# Design review: an antibody Fv against a Brochothrix DUF1033 family protein

Target sequence, possibly one domain of the full protein: MHWTVIETESFNEPWWFFEDWREDIISERQLATESLALTAYQSAFERLATTYPYHQVKEQQAAFWCEEEKSFCEECDDDLQVFHGLLLLKDGKSS

Starting Fv: VH: EVKLQESGAELVKPGASVKLSCKASGYTFTKGVMDWVKQRPGQGLEWIGNINPDNGYTNYNEKFKNKATLTVDTSSSTAYMQLSSLTSDDSAVYYCARAPDDDEEEPTQYGRFWGQGTSVTVSS VL: DIVMTQSQKFMSTSVGDRVSITCKASQNVYDLLSWYQQKPGKSPKPLIYWASRRNTGVPDRFTGSRSGTDFTLTISNVQSEDLADYFCEQVLSGKRTFGAGTKLELK

Backbone model:
Amino acid sequence: MHWTVIETESFNEPWWFFEDWREDIISERQLATESLALTAYQSAFERLATTYPYHQVKEQQAAFWCEEEKSFCEECDDDLQVFHGLLLLKDGKSS
Amino acid sequence: EVKLQESGAELVKPGASVKLSCKASGYTFTKGVMDWVKQRPGQGLEWIGNINPDNGYTNYNEKFKNKATLTVDTSSSTAYMQLSSLTSDDSAVYYCARAPDDDEEEPTQYGRFWGQGTSVTVSS
Amino acid sequence: DIVMTQSQKFMSTSVGDRVSITCKASQNVYDLLSWYQQKPGKSPKPLIYWASRRNTGVPDRFTGSRSGTDFTLTISNVQSEDLADYFCEQVLSGKRTFGAGTKLELK
Repeated sequence: MHWTVIETESFNEPWWFFEDWREDIISERQLATESLALTAYQSAFERLATTYPYHQVKEQQAAFWCEEEKSFCEECDDDLQVFHGLLLLKDGKSS
Repeated sequence: EVKLQESGAELVKPGASVKLSCKASGYTFTKGVMDWVKQRPGQGLEWIGNINPDNGYTNYNEKFKNKATLTVDTSSSTAYMQLSSLTSDDSAVYYCARAPDDDEEEPTQYGRFWGQGTSVTVSS
Repeated sequence: DIVMTQSQKFMSTSVGDRVSITCKASQNVYDLLSWYQQKPGKSPKPLIYWASRRNTGVPDRFTGSRSGTDFTLTISNVQSEDLADYFCEQVLSGKRTFGAGTKLELK
């Protein structure tokens, strides 16, 4: 069993899992047990929730943002909202 | 061993200010968010706010936004809460509490760590 | 704000009994709920995290469960040292909220 806690920076919330979503990973931590993984997820969650005024949760996934943080999207020819994603995966899969 | 040592009891007059401290040891101070919680005698727990020691960002309960000011001193691994314009309603025990232990080795616990509490008494 | 409701302020029990303490969230908080034990003059002691996971050193007679927005802390075979205040905390939002607590008393 492999438990992974992942942080992303993306133009999309983490739960869409669009093709090449792994290119948006900025942190990846593997944990040996569920207890360690849940603890690491919760610690990161609390840090992100203190840093960003808005967030949304879907089960063991979350997205955090502030309205002012935007980045140029070449394909969109526009500045898009940046989302800070948090994921808990078991064997490479979401819940 | 994670340890949160809070400052000693305070006996203060109405209208004054007090600055409470919470000294952390046994972990990397900047890795854990620090929460502050109020408990009046015989009452439940009220969340005041928290601070991310890495960047100084704070999040406050609106009820306490004009009462409490949270700061950190990373060089001393100490979090502070200043309470202003004290009234008898501010008489309480104040706790600091740290985010769950996420040490990669063996954590001492998976839940939040709490200090021993600081009693503040505002005398009329 | 997310309101956490513990409808029973007091519960009377006897050693050896099974008791259940409830906590209801005003909205879905998923499994982001913790349970604490607090004895007079002491700081809160973490019992349960993630709605159902026992913290280090917590006896297996303590169990946490979730049904939607209803959360339950069950203490089987109550011991005299289990007489305390019990409260829940939601950790879904960046702003924490607590249940008002349930005091477990000896009959």

The site centres on a target helix running from E34 to T51, with R29 on a strand and a strand-and-loop stretch from H55 to Q61. In the starting design, VH meets R29 and much of the helix, out to T50 and T51. VL covers the helix from E34 to E46 and reaches the stretch around V57.

None of these binders has been made or assayed, so every structure and binding effect is a prediction. Binder residues carry VH or VL, and residues without a prefix belong to the target. Numbering is sequential along each chain and follows no antibody scheme. Each step modifies the template, meaning the best design so far.

## The ends of the helix and the VH loops

Step 1, variant VH Y57->K / VH D101->S / VL R53->F, behaves as an improved binder in the prediction. VL R53, in CDR-L2, forms a salt bridge with E34 and rests against L38. The phenylalanine gives up the bridge and lies against both residues, which suggests that a flat nonpolar surface suits this end of the helix. VH K57 keeps the tyrosine's contact with T51, and VH S101 only grazes the target, like the aspartate before it. No single replacement can take the credit, and all three enter the template.

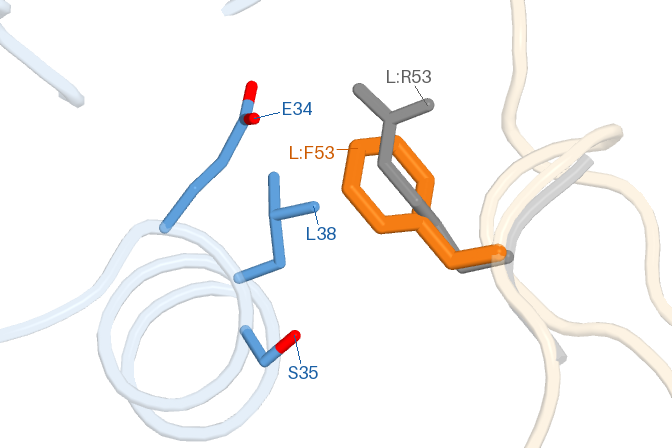
VL R53->F beside E34, S35 and L38, with the old side chain in gray, the new one in orange and target residues in blue. In every panel, a dashed line is a polar contact in that particular model; the text goes by what most predictions agree on, which may be fewer bonds.

In step 2, the VH I51->T / VH T58->M variant's affinity is estimated to be close to the template's. Either residue at VH 51 only brushes T50, and neither at VH 58 holds a lasting target contact. These CDR-H2 side chains probably lie too far from the interface to matter much. The template stays.

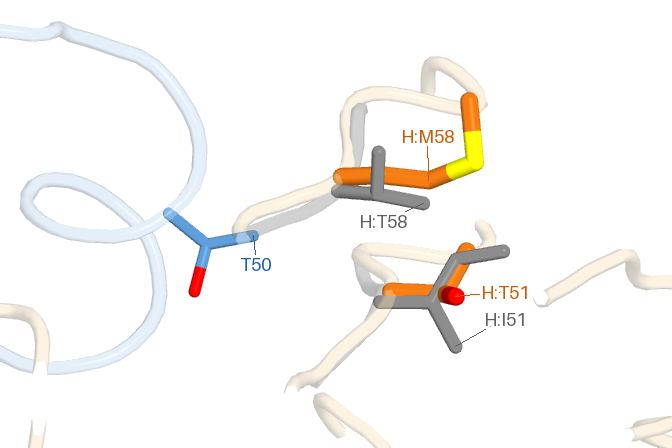
VH I51->T / VH T58->M, shown with target T50.

Step 3 assesses VH N52->E / VH A99->N / VH D102->Q, which is predicted to bind far less strongly than the template. VH D102, in CDR-H3, pairs its charge with R29 and touches A40, whereas the neutral glutamine makes only backbone hydrogen bonds, to R29 and S43. VH E52 keeps a hydrogen bond to T51 but shifts its packing from T50 to R47, and VH N99 trades packing against E46 for a hydrogen bond. The contacts of VH N59 with A49 and VH P100 with Q42 also disappear. The lost salt bridge is a plausible cause, though it is not isolated. Nothing is kept.

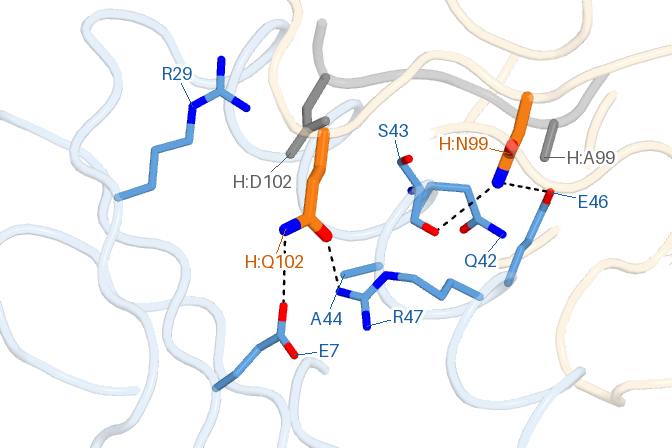
VH D102->Q / VH A99->N among target residues including R29, S43, E46 and R47.

For step 4, VH E104->S, computed affinity relative to the template is similar. This glutamate bridges to R29 in the starting model but has no stable contact in the template, and serine merely skims L36. VH P107 takes over from VH Y110 against L36. The charge appears dispensable, but the replacement is not adopted.

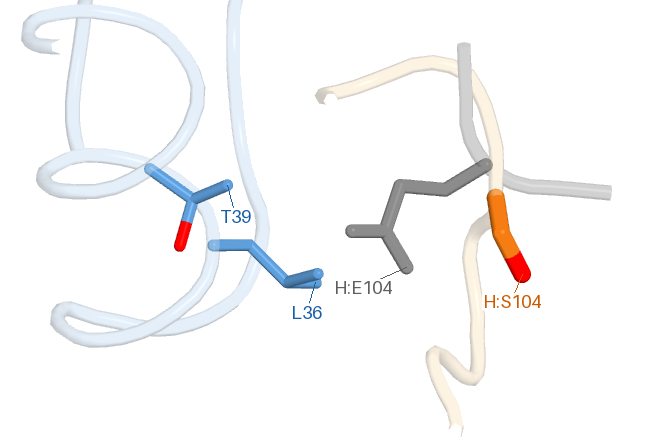
VH E104->S near target L36 and T39.

## The middle of the helix and the V57 strand

The predicted verdict for step 5, VH K31->R / VL L92->G, is improved binding. Glycine at VL 92 preserves the backbone hydrogen bond to H55 and gives up the leucine's packing against V57. VH K31 hardly reaches S43, while the arginine sits near R29, a normally unfavorable meeting of like charges. Packing against T50 passes from VH N52 to VH N50 and VH N59, and VL Y30 loses its bond to V57 and its contact with E59. These contacts do not explain the gain. Both replacements join the template.

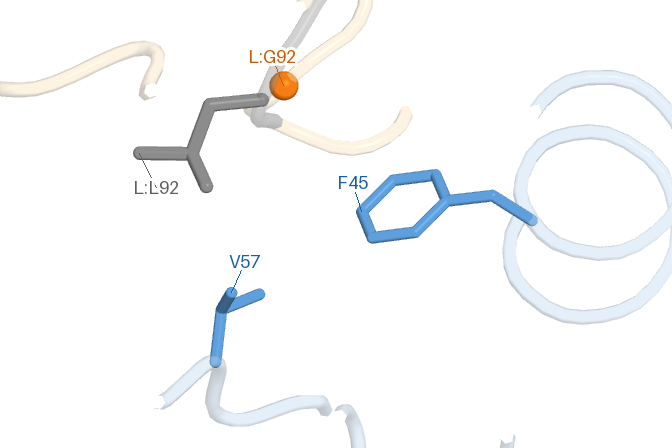
VL L92->G with target F45 and V57.

Step 6, variant VH A99->G / VH Y110->S / VL V91->I, behaves in the model as the template's equal. The larger VL I91 keeps the contact with Q42 and adds E46. Serine at VH 110 loses the ring's packing against S35 and T39, while VH 99 remains marginal. VH P100 gains contacts with S43 and E46, so gains and losses may cancel. The template is unchanged.

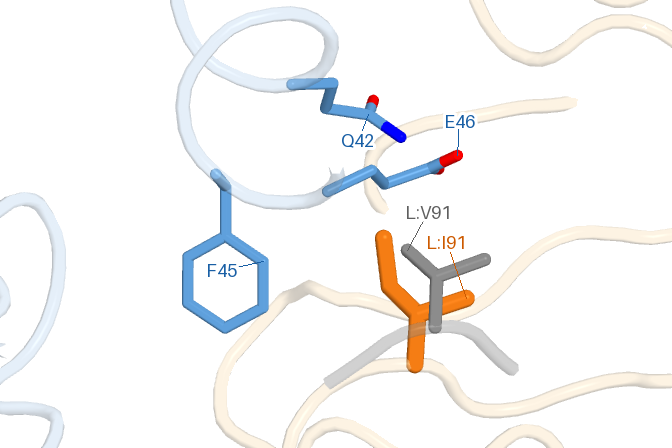
VL V91->I with target Q42, F45 and E46.

In step 7, the affinity of VH V33->T / VL W50->V is estimated to be lower than the template's. VL W50 spans L38 and Y41, but valine reaches only L38. Nearby, S35 loses its contacts with VH Y110 and VL Y49. VH T33 retains R47 and adds T50, so removal of the broad indole ring is the likelier cause, although the two replacements are not separated. Both are dropped.

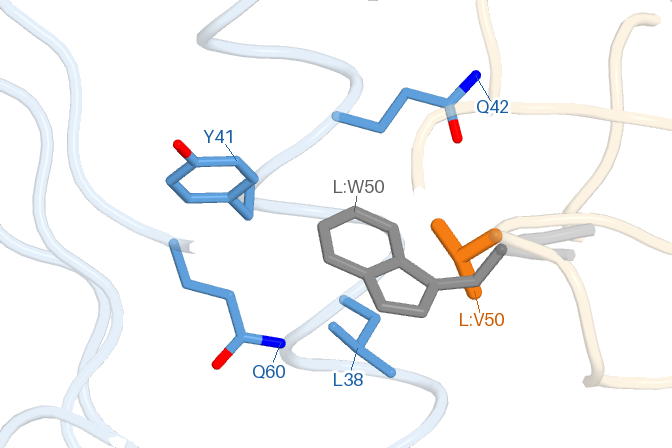
VL W50->V beside target L38, Y41, Q42 and Q60.

Step 8 assesses VL L32->Y, which is predicted to bind more strongly than the template. The leucine, in CDR-L1, touches Q42 and F45. Tyrosine lies against Y41, F45 and V57 and forms hydrogen bonds with Y41 and the backbone of E59. Neighbouring VL Y30 regains its bond to the V57 backbone and contacts K58. The gain belongs to this one replacement, probably because the ring fills the space between helix and strand while the hydroxyl finds polar partners. VL Y32 enters the template.

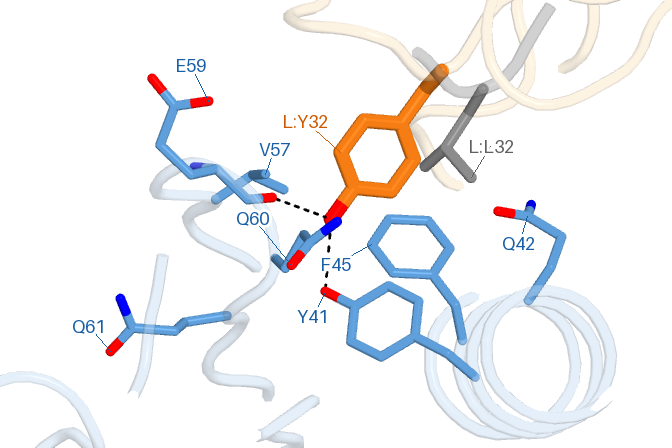
VL L32->Y among target residues including Y41, F45, V57 and E59.

For step 9, VH N59->H / VH P100->H / VL Y32->W, computed affinity is far lower than the template's. Tryptophan rests against L38 and Y41, giving up F45, V57 and both of the tyrosine's hydrogen bonds. VL W50 also loses Y41. VH H59 exchanges a bond to the A49 backbone for contact with T50, and VH H100 packs against T39 instead of Q42. The bulkier ring may fit poorly, but the histidines could share the blame. None is retained.

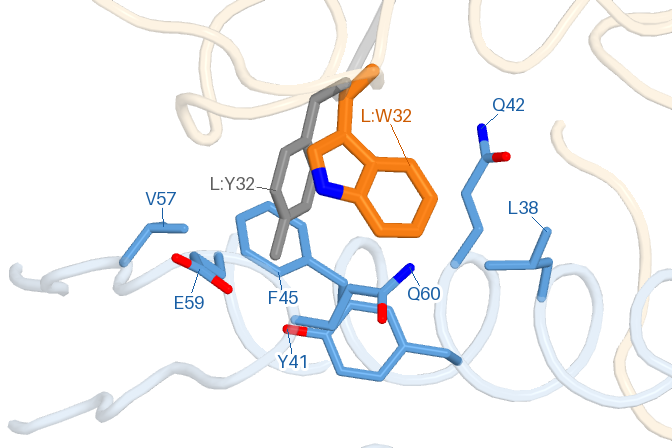
VL Y32->W with target residues including L38, Y41, F45 and V57.

## Around E46, H55 and Y41

The modelled verdict for step 10, VH R112->P, is worsened binding. The arginine, at the base of CDR-H3, forms a salt bridge with E46, and proline makes no lasting target contact. VH N52 also lets go of T50 and T51. Because E46 lies near the acidic VH D35, a positive charge here is likely useful, though proline may also distort the loop. The arginine stays.

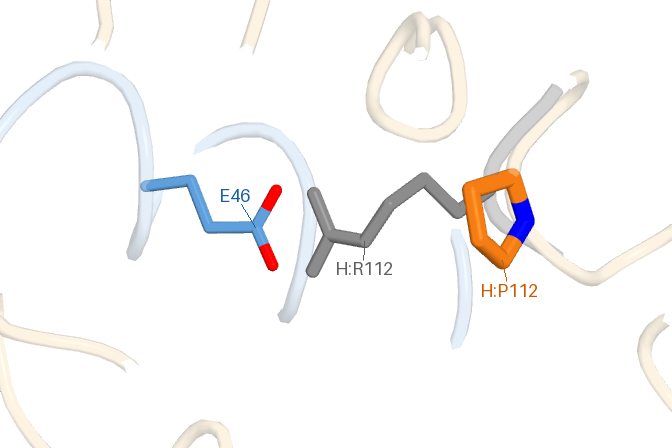
VH R112->P and target E46.

Step 11, variant VL G94->D, is predicted to behave much like the template. The glycine, in CDR-L3, is only just in reach of A49 and H55, while aspartate settles against H55. VH K57 gains a bond to the T51 backbone, and VL R96 loses its packing against E46. The position seems to have room for this side chain without rewarding it, and glycine remains.

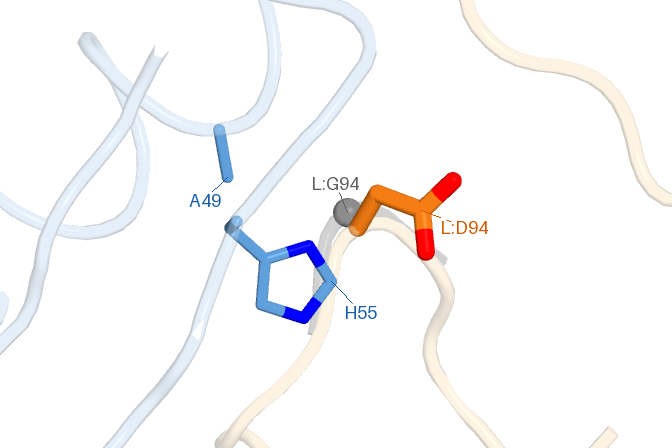
VL G94->D near target A49 and H55.

In step 12, the affinity of VH R112->F / VL Y32->R / VL F53->A is estimated to be far below the template's. VH F112 cannot form the E46 salt bridge. VL R32 keeps the bond to the E59 backbone but none of the contacts with Y41, F45 or V57, and VL A53 no longer reaches E34 or L38. Three patches are disrupted together, so their shares of the loss are unknown. The variant is set aside.

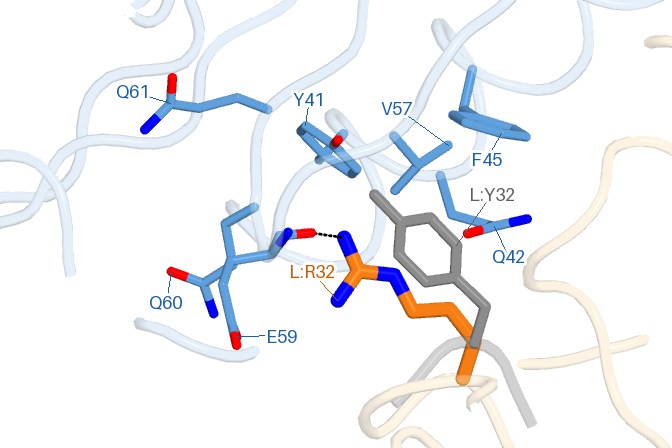
VL Y32->R with target residues including Y41, F45, V57 and E59.

Step 13 assesses VH D102->S / VH Y110->L / VL Y32->F, which is expected to bind far more weakly than the template. VH S102 keeps a backbone bond to R29 but loses the salt bridges to R29 and R47 and the packing against A40 and S43. VH L110 loses S35. Lacking the hydroxyl, VL F32 still touches Y41 and F45 but forfeits both hydrogen bonds and V57. The missing charge and hydroxyl are both plausible causes, and the template stands.

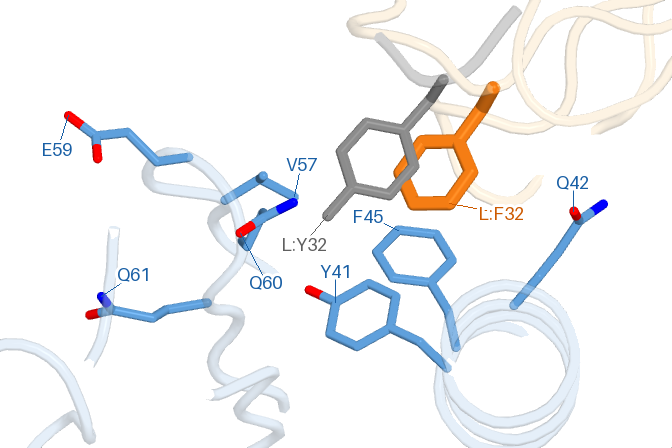
VL Y32->F shown against target residues including Y41, F45, V57 and E59.

## The rim at T51 and E34 to L38

For step 14, VH K57->A / VH Y110->F, predicted affinity is similar to the template's. Alanine reduces the lysine's packing against T51 to a glancing touch. Phenylalanine keeps S35 and adds L36. Neither the lysine side chain nor this hydroxyl looks essential, unless their effects offset each other. Neither replacement is carried forward.

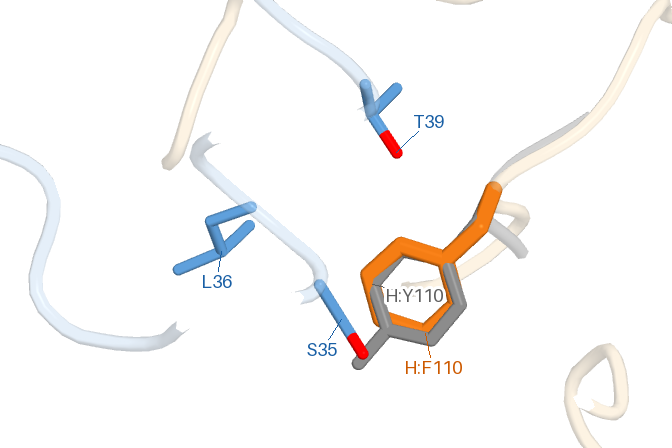
VH Y110->F beside target S35, L36 and T39.

The computed verdict for step 15, VL F53->Y, is steady binding. Tyrosine keeps the ring against E34 and L38 and adds a hydrogen bond to E34, while VH N52 loses its bond to T51. A new bond at the rim may gain little because water competes for the same groups. Phenylalanine stays.

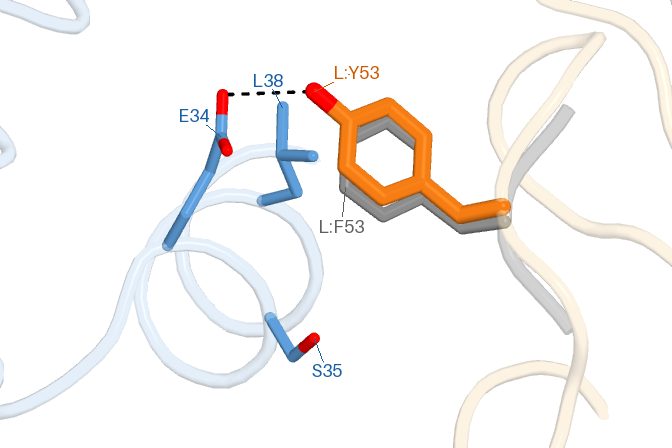
VL F53->Y beside target E34, S35 and L38.

## The whole interface

The best design is the template from step 8, predicted to bind far better than the start. It carries VH K31->R / VH Y57->K / VH D101->S / VL L32->Y / VL R53->F / VL L92->G.

Final Fv: VH: EVKLQESGAELVKPGASVKLSCKASGYTFTRGVMDWVKQRPGQGLEWIGNINPDNGKTNYNEKFKNKATLTVDTSSSTAYMQLSSLTSDDSAVYYCARAPSDDEEEPTQYGRFWGQGTSVTVSS VL: DIVMTQSQKFMSTSVGDRVSITCKASQNVYDYLSWYQQKPGKSPKPLIYWASFRNTGVPDRFTGSRSGTDFTLTISNVQSEDLADYFCEQVGSGKRTFGAGTKLELK

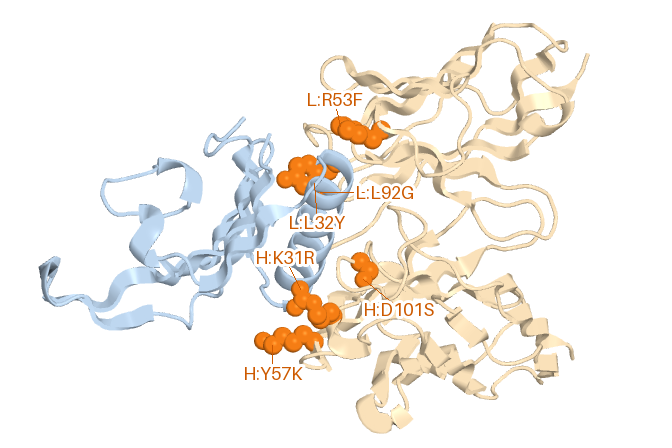
The final complex, with the target in pale blue, the binder in pale orange and the side chains that differ from the start as orange spheres.

The predictions most clearly favor tyrosine at VL 32, where the ring meets Y41, F45 and V57 and hydrogen bonds reach Y41 and the E59 backbone. They also favor arginine at VH 112, which joins VL R96 in pairing with E46. Single replacements support both choices. Evidence from combined replacements points to an aspartate at VH 102 for R29 and R47, and a large aromatic at VL 50 across L38 and Y41. At VL 53, phenylalanine and tyrosine serve about equally over E34 and L38.

The replacements tried at VH 51, VH 58, VH 104 and VL 94 barely move predicted binding, and VH 57 and VH 110 appear tolerant. The predictions argue against removing the charges at VH 102 and VH 112 or shrinking the VL aromatics. Tryptophan, arginine and phenylalanine at VL 32 are also best avoided: each appears in a variant predicted to be far weaker, although always alongside other replacements.